The target is a DUF2294 family protein from Thermoleophilia.

Target sequence: MQGADVPLEGPDLTEAISAAMIALYARVYDHDRTSAITYINEDVVVCILKDILTSEETRLVAEGLHGAVIDKRVAFQTETEDEFTAAIERLTQRRVVAFMSANQTSPGIASELFFLEPRDPAEPAVSALVDV

Starting nanobody, numbered sequentially rather than by an antibody scheme: QVQLVETGGGLVQAGGSLRLSCATSGFDLDLSLSGWYRQAPGKERELVASILGGVFIIYADSVKGRFTISRDNAKNTISLEMNSLKPDDTAVYYCNILDITKPGGNNWGQGTQVTVSS

Computed backbone of the complex, before any changes:
């Protein structure tokens, strides 16, 4: 990394992560009403996305076809895993060692959960304010 | 192949205004953390303003209310409107873009000098 970048910390970091997740979702789903909130506690980053379903997906859920919607969301998350984890690694400057996604269709909510490589115990944690 | 070119720097009197522009190519600005940094002689480079997506914008405390960052995806530009300039704003200003979806470091422009005289 050339030059002295000042890494994002605290609420700036969690807000940047939320914005990144929203942007990644918007690129694929063409749906601009999704909102997100991010929590960081030590080695765990959780991003909760709400209002995730497109009009078509909402119709499918109303017709009882929630399984097809879930399958499509899982495929998206699997295919996009490298971009999700890259975004977290770039913004936190920490390595992601595991990634998990979960989806709910009623209501339309997703979680993107990232496990970060543990910090050296001698190094003080710079916590996101909202989750320490 | 990526490129970043800053323009708009120069000499201005205290209280004046400048608009910096960063022409970009080879970036997806919707998926990039884009910003302006500055470095005065003998000091470390510091963040001035940063923008990601449609919902994240931050400013250094020293420029809040005076500077405005924006981006124009159609023109592939990132801009910094600087008002009420102070001599302490004198620095080389750098455009910076980080594509958050790809490995690799930050991408930096060559810099443009801003000098604010008393």
């Amino acid at each position: 990394m050339q030059g002295a970048d000042v890494p994002l910390e605290g609420p700036d970091l969690t807000e940047a992560i939320s914005a990144a997740m929203i942007a990644l979702y918007a690129r694929v789903y063409d749906h601009d009403r999704t909102s997100a909130i991010t929590y960081i506690n030590e080695d765990v980053v959780v991003c909760i996305l709400k209002d995730i379903l497109t009009s078509e997906e909402t119709r499918l859920v109303a017709e009882g076809l929630h399984g097809a919607v879930i399958d499509k969301r899982v495929a998206f998350q699997t295919e996009t895993e490298d971009e999700f984890t890259a975004a977290i690694e770039r913004l936190t400057q920490r390595r992601v060692v595991a990634f998990m996604s979960a989806n709910q269709t009623s209501p339309g909510i997703a979680s993107e959960l990232f496990f970060l490589e543990p910090r050296d115990p001698a190094e003080p944690a710079v916590s996101a304010l909202v989750d320490v | 192949q990526v490129q970043l070119v800053e323009t708009g720097g120069g000499l201005v009197q205290a209280g004046g205004s400048l608009r910096l522009s960063c022409a970009t190519s080879g970036f997806d600005l919707d998926l990039s953390l884009s910003g302006w940094y500055r470095q005065a002689p003998g000091k470390e480079r510091e963040l001035v303003a940063s923008i990601l997506g449609g919902v994240f914008i931050i400013y250094a405390d020293s420029v809040k209310g005076r500077f405005t960052i924006s981006r124009d995806n159609a023109k592939n530009t990132i801009s910094l409107e600087m008002n009420s300039l102070k001599p302490d704003d004198t620095a080389v200003y750098y455009c910076n873009i980080l594509d958050i979806t790809k490995p690799g470091g930050n991408n930096w422009g060559q810099g443009t000098q801003v000098t604010v005289s008393s």

All structures and binding effects here are model predictions, so experiments might show something different.

## Mutant 1

The predicted effect of L52F/F56R is a large reduction in target engagement relative to the starting design, which remains the reference. In the binder's CDR2, L52 rests on target A16, A19 and A20, while F56 covers target L8, D12, E15 and A16. The mutant cannot be placed reliably, so any disruption of this packing by added bulk or charge is only an inference.

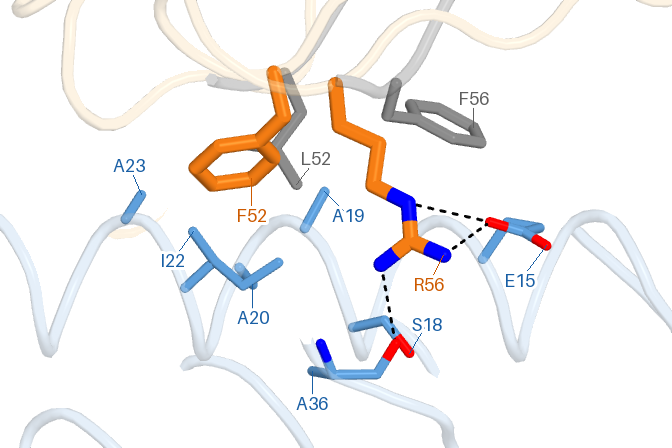
L52F/F56R near target E15, A19, A20 and A23, with old side chains gray, new ones orange and target residues blue. Here and below, any dashes link polar atoms that lie close in one sampled model; some don't hold up in repeat predictions, and the text doesn't count them.

## Mutant 2

With F56W/I58K, the predicted affinity rises, and this mutant becomes the reference. Binder W56 keeps the phenylalanine's contacts, reaches target A19 and hydrogen-bonds to the backbone of target D12. Binder K58 lies against D12 as isoleucine did, but adds a salt bridge. Elsewhere, binder D99 gains a backbone hydrogen bond to target R90. Both the broader ring and the complementary charge plausibly help.

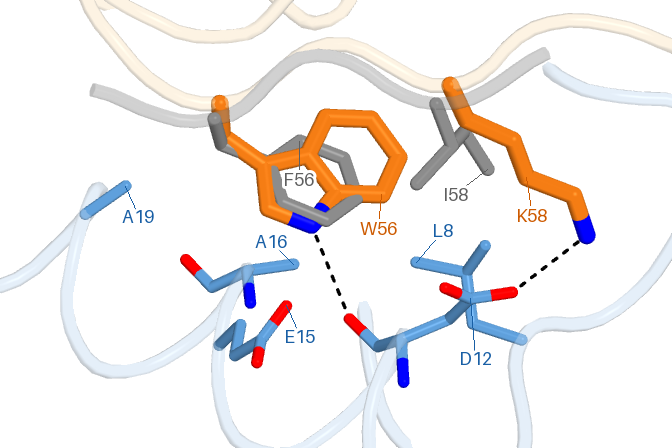
F56W/I58K with target L8, D12, E15, A16 and A19.

## Mutant 3

The computed consequence of V55I/W56F is preserved binding, and the reference stands. Binder I55 packs against target S18 and A19, where valine only grazed A19. Binder F56 gives up target L8, A19 and the hydrogen bond to D12. Gain and loss may cancel, or both may be small.

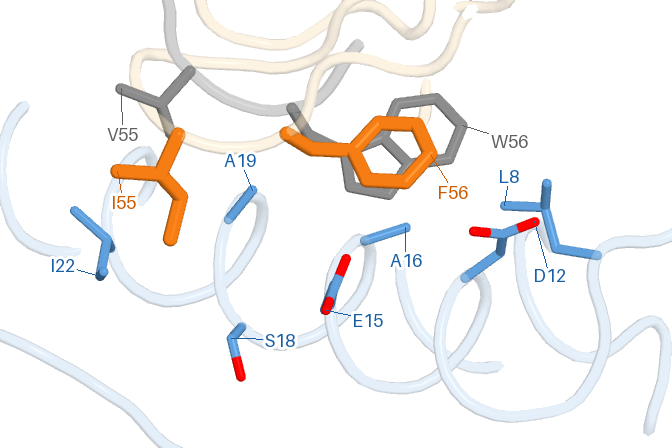
V55I/W56F with target L8, D12, S18 and A19.

## Mutant 4

W56F/T101V/N106G leaves predicted engagement comparable to the reference and is not kept. Binder F56 again loses the tryptophan's extra contacts, while V101 meets target E83 as threonine did. Binder G106 drops a hydrogen bond to the target G3 backbone, and framework R45 gains contact with target M1. Tryptophan thus appears dispensable in this combination.

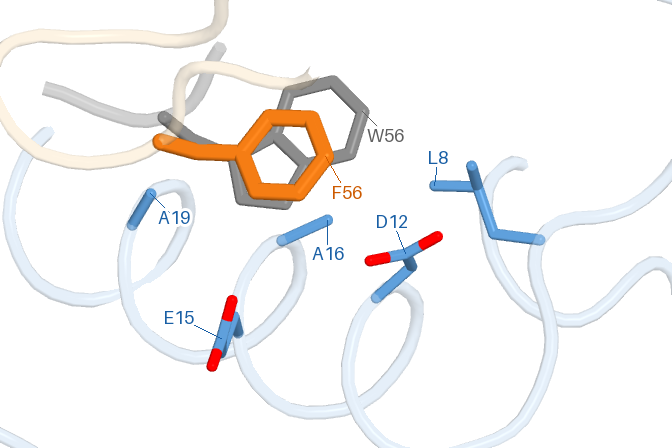
W56F with target L8, D12, E15, A16 and A19.

## Mutant 5

With L31P/G104A, the modelled affinity falls sharply, and no dependable binding orientation emerges. In the reference, CDR1 residue L31 sits against target A23, L24 and R27, and the backbone of CDR3 residue G104 hydrogen-bonds to target R90. Introducing proline and replacing glycine both restrict the backbone, which could distort either loop.

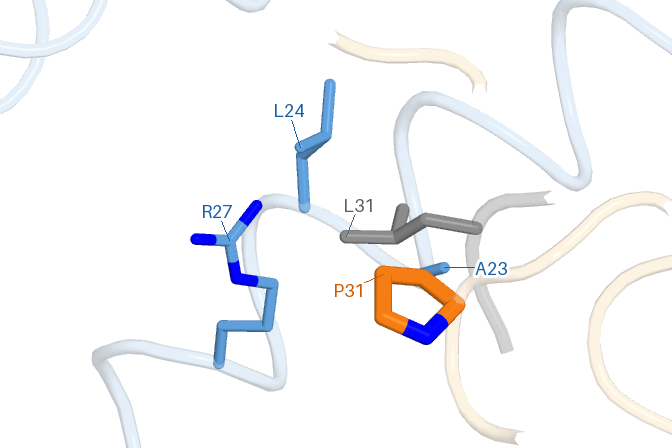
L31P with target A23, L24 and R27.

## Mutant 6

The predicted consequence of L31Y/L98F is greatly weakened binding. Aromatic rings replace two binder leucines, one on target A23, L24 and R27, the other on target G3 and R90. Tyrosine may be too bulky at position 31, but the mutant's placement is too uncertain to assign blame.

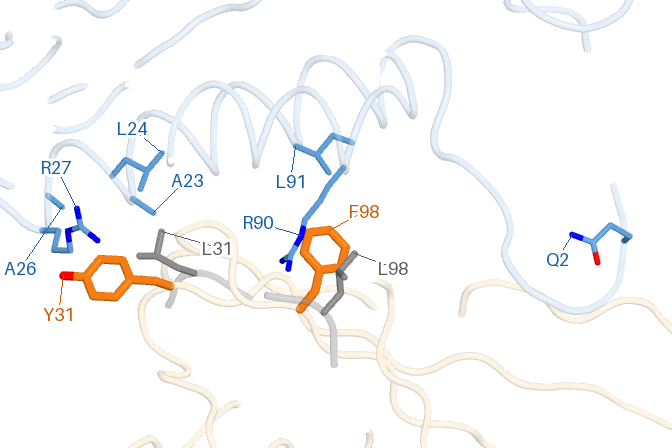
L31Y/L98F with target Q2, A23, L24, R27 and R90.

## Mutant 7

D30E/L98M/I100S strongly reduces computed engagement and yields no reliable complex. In the reference, binder D30 only brushes target A23, L98 contacts target G3 and R90, and I100 covers target A20 and A87. A small, polar serine would cover those alanines poorly, although the other substitutions may also contribute.

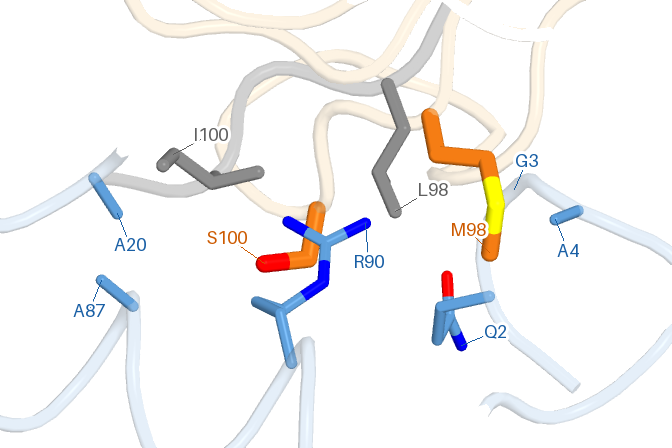
L98M/I100S laid onto the reference pose, with target G3, A20, A87 and R90.

## Mutant 8

With D30N/L31M, the predicted affinity falls. Binder N30 remains at the edge of target A23, and M31 meets target A23, L24 and R27 just as leucine does. The contacts do not explain the loss, though flexible methionine may fit less snugly than branched leucine.

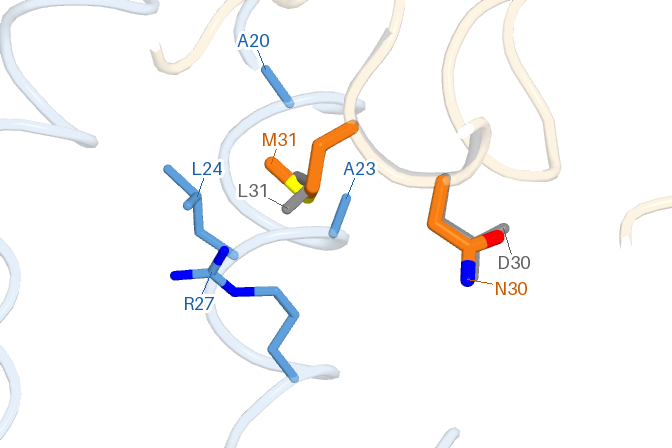
D30N/L31M with target A20, A23, L24 and R27.

## Mutant 9

The modelled consequence of K102D/N106R is much weaker binding. Binder D102 retains the backbone hydrogen bond to target R90, while R106 trades a hydrogen bond to target G3 for packing and a salt bridge with target D5. These contacts do not account for the decline. One possibility is that aspartate sits unfavorably near the target's acidic E83.

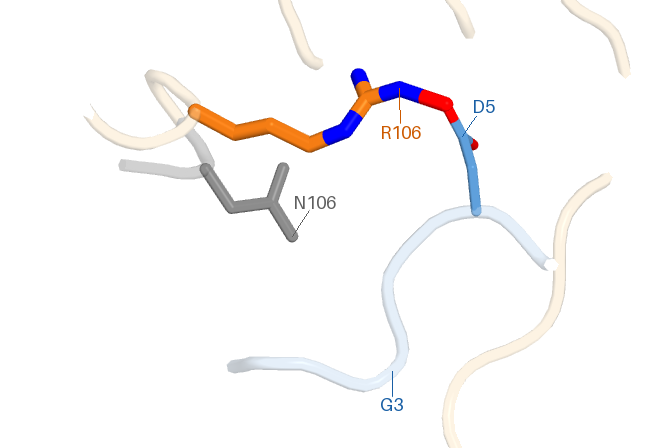
N106R with target G3 and D5.

## Mutant 10

V55T/I100L/T101V improves predicted engagement, and all three substitutions enter the reference. Binder L100 keeps the packing and backbone-to-backbone hydrogen bond with target A87, exchanges target A20 for L91, and adds a backbone hydrogen bond to target R90, while binder G104 loses its own. Binder T55 still skims target A19, and V101 still meets target E83. Nonpolar packing between the two leucines is a plausible source of the gain, but it is not tested alone.

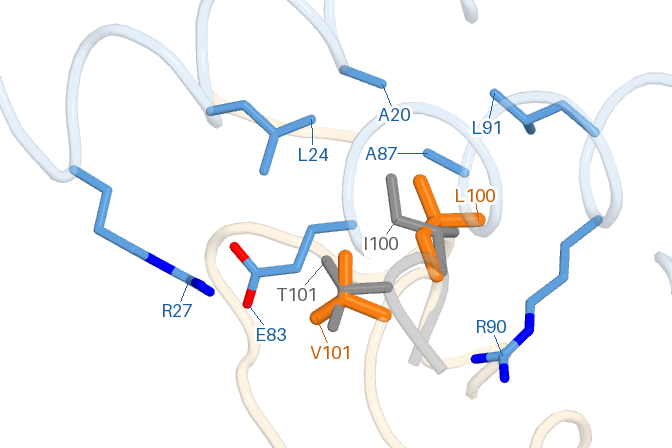
I100L/T101V with target A20, E83, A87, R90 and L91.

## Mutant 11

With L52F/L98I, the computed affinity falls far below that of the new reference. Binder F52 contacts target A19, A20 and A23 but leaves A16, suggesting that the ring cannot sit where leucine does. Binder I98 loses the leucine's hold on target G3 and A4, and framework Y37 parts from target D5. Either substitution could be costly.

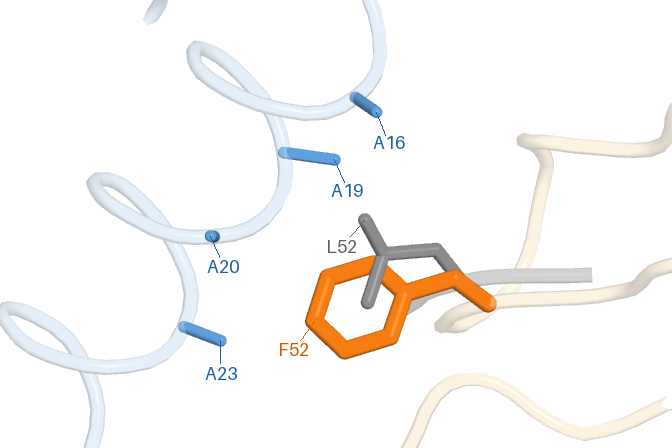
L52F with target A16, A19, A20 and A23.

## Mutant 12

The expected consequence of D28W/K102W is weakened binding. Binder D28 has no stable contact in the reference, and W28 merely grazes target R27. Binder W102 keeps the backbone hydrogen bond to target R90. Neither large ring finds substantial packing, but the contacts show no clear cause for the loss.

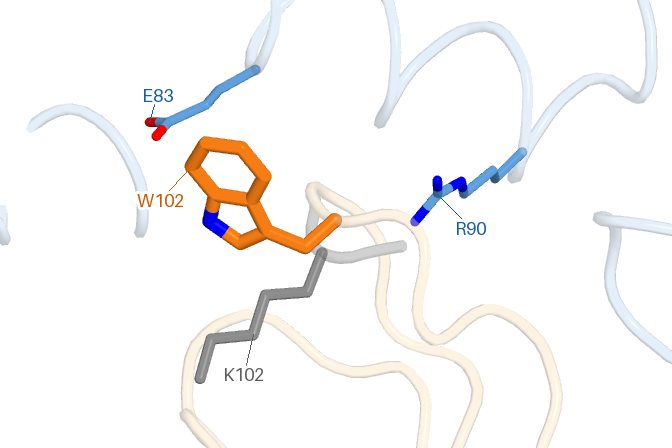
K102W with target E83 and R90.

## Mutant 13

L31R/L100F greatly reduces predicted engagement, leaving the binder's position unresolved. Arginine at binder position 31 would bring positive charge beside target R27 and the nonpolar A23 and L24. Phenylalanine at binder position 100 might crowd target A87 and L91 and strain the neighboring backbone hydrogen bonds.

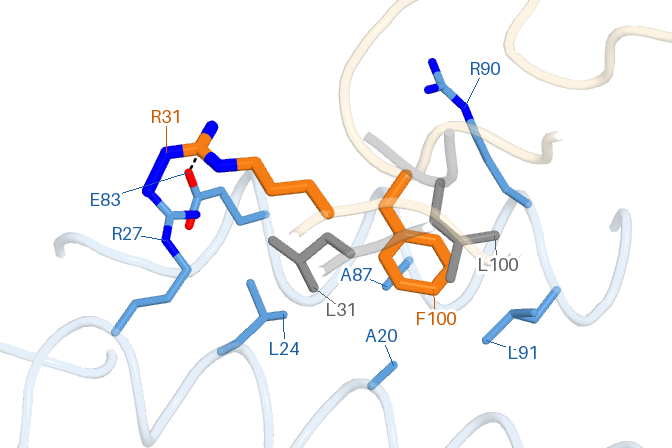
L31R/L100F with target L24, R27, A87, R90 and L91.

## Mutant 14

With L31T/L98F, the modelled affinity drops steeply. Binder T31 still touches target A23, L24 and R27, but being shorter and more polar, probably covers them less well. Binder F98 keeps target G3 and exchanges A4 for R90. Losses extend further, as framework R45 gives up a salt bridge with target D5 and binder W56 its packing against target D12.

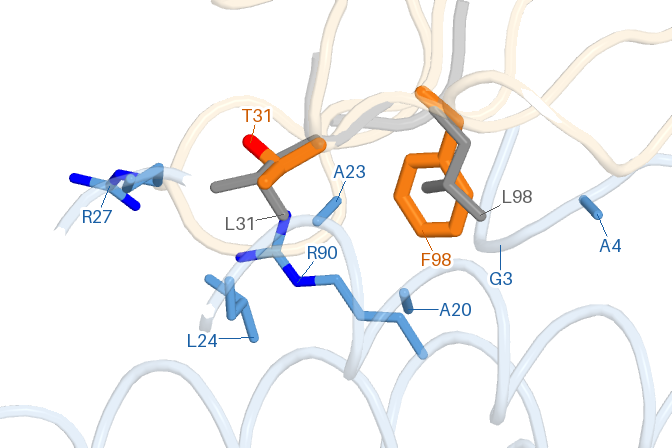
L31T/L98F with target G3, A4, A23, L24, R27 and R90.

## Mutant 15

The computed consequence of L52F/V101Y is severely weakened binding. Binder F52 again trades target A16 for A23. Binder Y101 reaches beyond target E83 to A20, L24 and A87, hydrogen-bonding to the A20 backbone. Binder K58 and G104 also gain contacts, but L31 loses target L24, R45 its salt bridge with target D5, and W56 its packing on target D12. The rings may make their contacts at the expense of better ones.

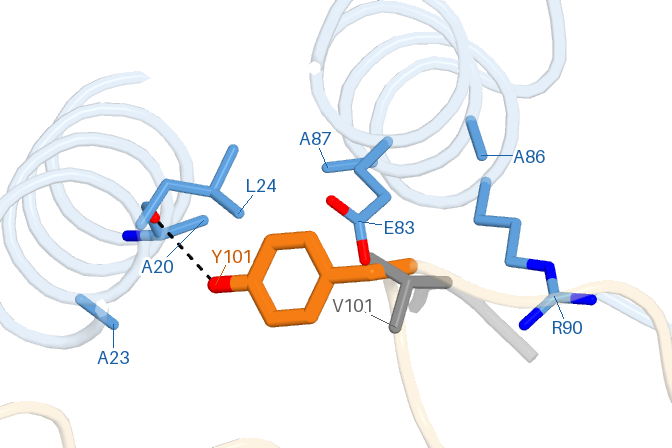
V101Y with target A20, L24, E83 and A87.

## Mutant 16

L98Y/D99E improves predicted engagement and becomes the reference. Where leucine lay on target G3 and A4, binder Y98 packs against target Q2 and R90 and hydrogen-bonds to the R90 backbone. Binder E99 keeps its backbone bond to R90, G104 and G105 gain such bonds, and L33 meets target L91. In exchange, binder K102 loses its bond to R90, and W56 its packing on target D12 and A19. Tyrosine's combination of ring and hydroxyl may drive the gain, though E99 could share in it.

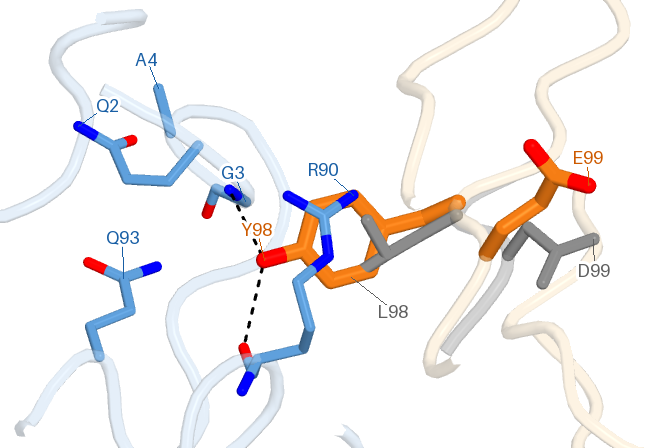
L98Y/D99E with target Q2, G3, A4, R90 and Q93.

## Mutant 17

With D30G/Y98D/G105S, the predicted affinity falls. Binder G30 stays marginal, while D98 forms a salt bridge with target R90 and L100 gains packing there. However, the binder shifts: its residues 98, 99 and 105 lose their earlier hydrogen bonds to R90, L100 loses its bond to target A87, and L33 leaves target L91. The charge pair apparently cannot replace this network.

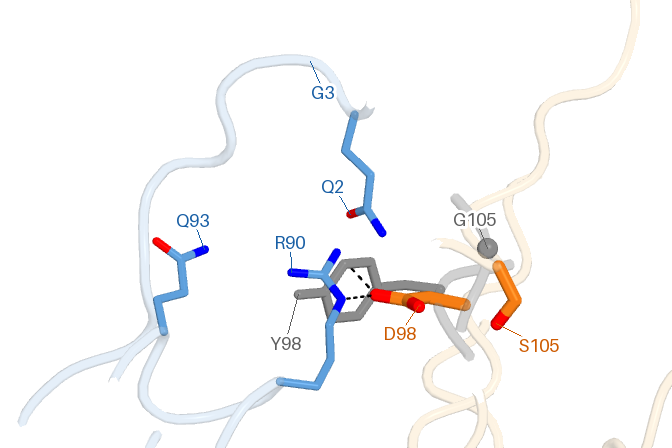
Y98D/G105S with target Q2, G3, R90 and Q93.

## Mutant 18

The modelled consequence of E99V/V101I is weakened binding, so the reference stands. Binder V99 keeps its backbone hydrogen bond to target R90, I101 adds one while staying on target E83, and K102 reaches target A86. However, binder G104 and G105 release R90, and L33 loses target L91. The substitutions may reshape CDR3 unfavorably.

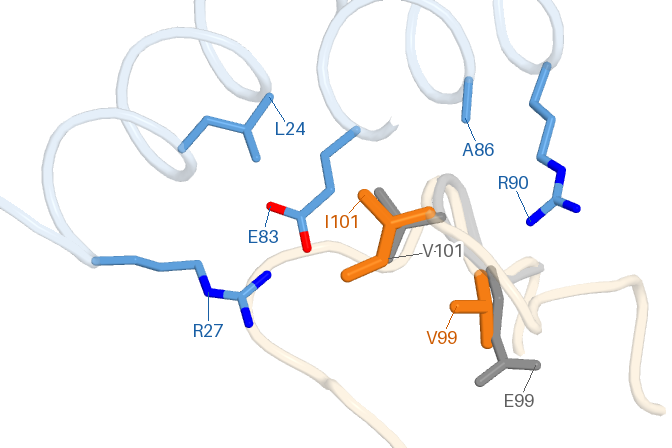
E99V/V101I with target E83, A86 and R90.

## Final design and target preferences

The best design is mutant 16, which carries V55T/F56W/I58K/L98Y/D99E/I100L/T101V and is predicted to bind far better than the starting nanobody, with a confidently modelled interface.

Final sequence: QVQLVETGGGLVQAGGSLRLSCATSGFDLDLSLSGWYRQAPGKERELVASILGGTWIKYADSVKGRFTISRDNAKNTISLEMNSLKPDDTAVYYCNIYELVKPGGNNWGQGTQVTVSS

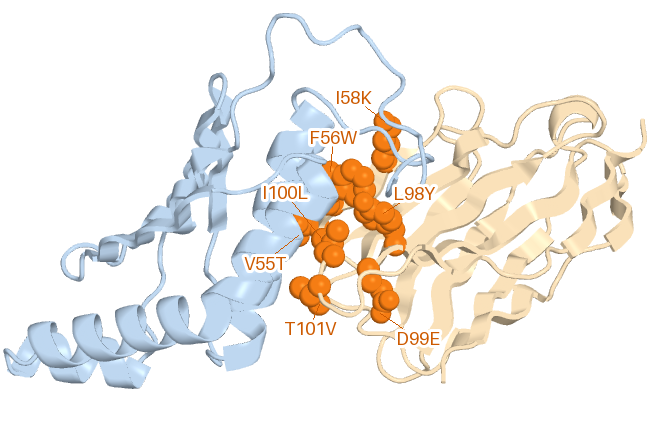
The final complex, with the target pale blue, the binder pale orange and side chains that differ from the start as orange spheres.

Along the target helix spanning D12 to R27, the predictions favor nonpolar packing flanked by complementary charges. Binder L31 covers target A23, L24 and R27, and binder L52 covers target A16 and A19. Every mutant replacing either leucine fares worse, although each also carries another substitution. Binder position 56 suits an aromatic ring, with tryptophan adding a hydrogen bond and phenylalanine apparently tolerated. At the ends, binder K58 pairs with target D12, and binder D28 with target R27. Binder position 55 appears permissive.

Around target E83 to L91, the predictions favor a binder with tyrosine at 98, leucine at 100 and a compact residue such as valine at 101, supported by L33 against target L91. CDR3 shape appears to matter as well, since binder E99, G104 and G105 hold target R90 through their backbones, and L100 holds target A87 the same way.

The predictions argue against rings at binder positions 31, 52, 100 and 101, polar replacements at 31 and 100, and changes that disturb the backbone bonds to target R90. A new salt bridge or a larger contact patch does not by itself ensure better predicted binding, especially when established packing and hydrogen bonds are lost.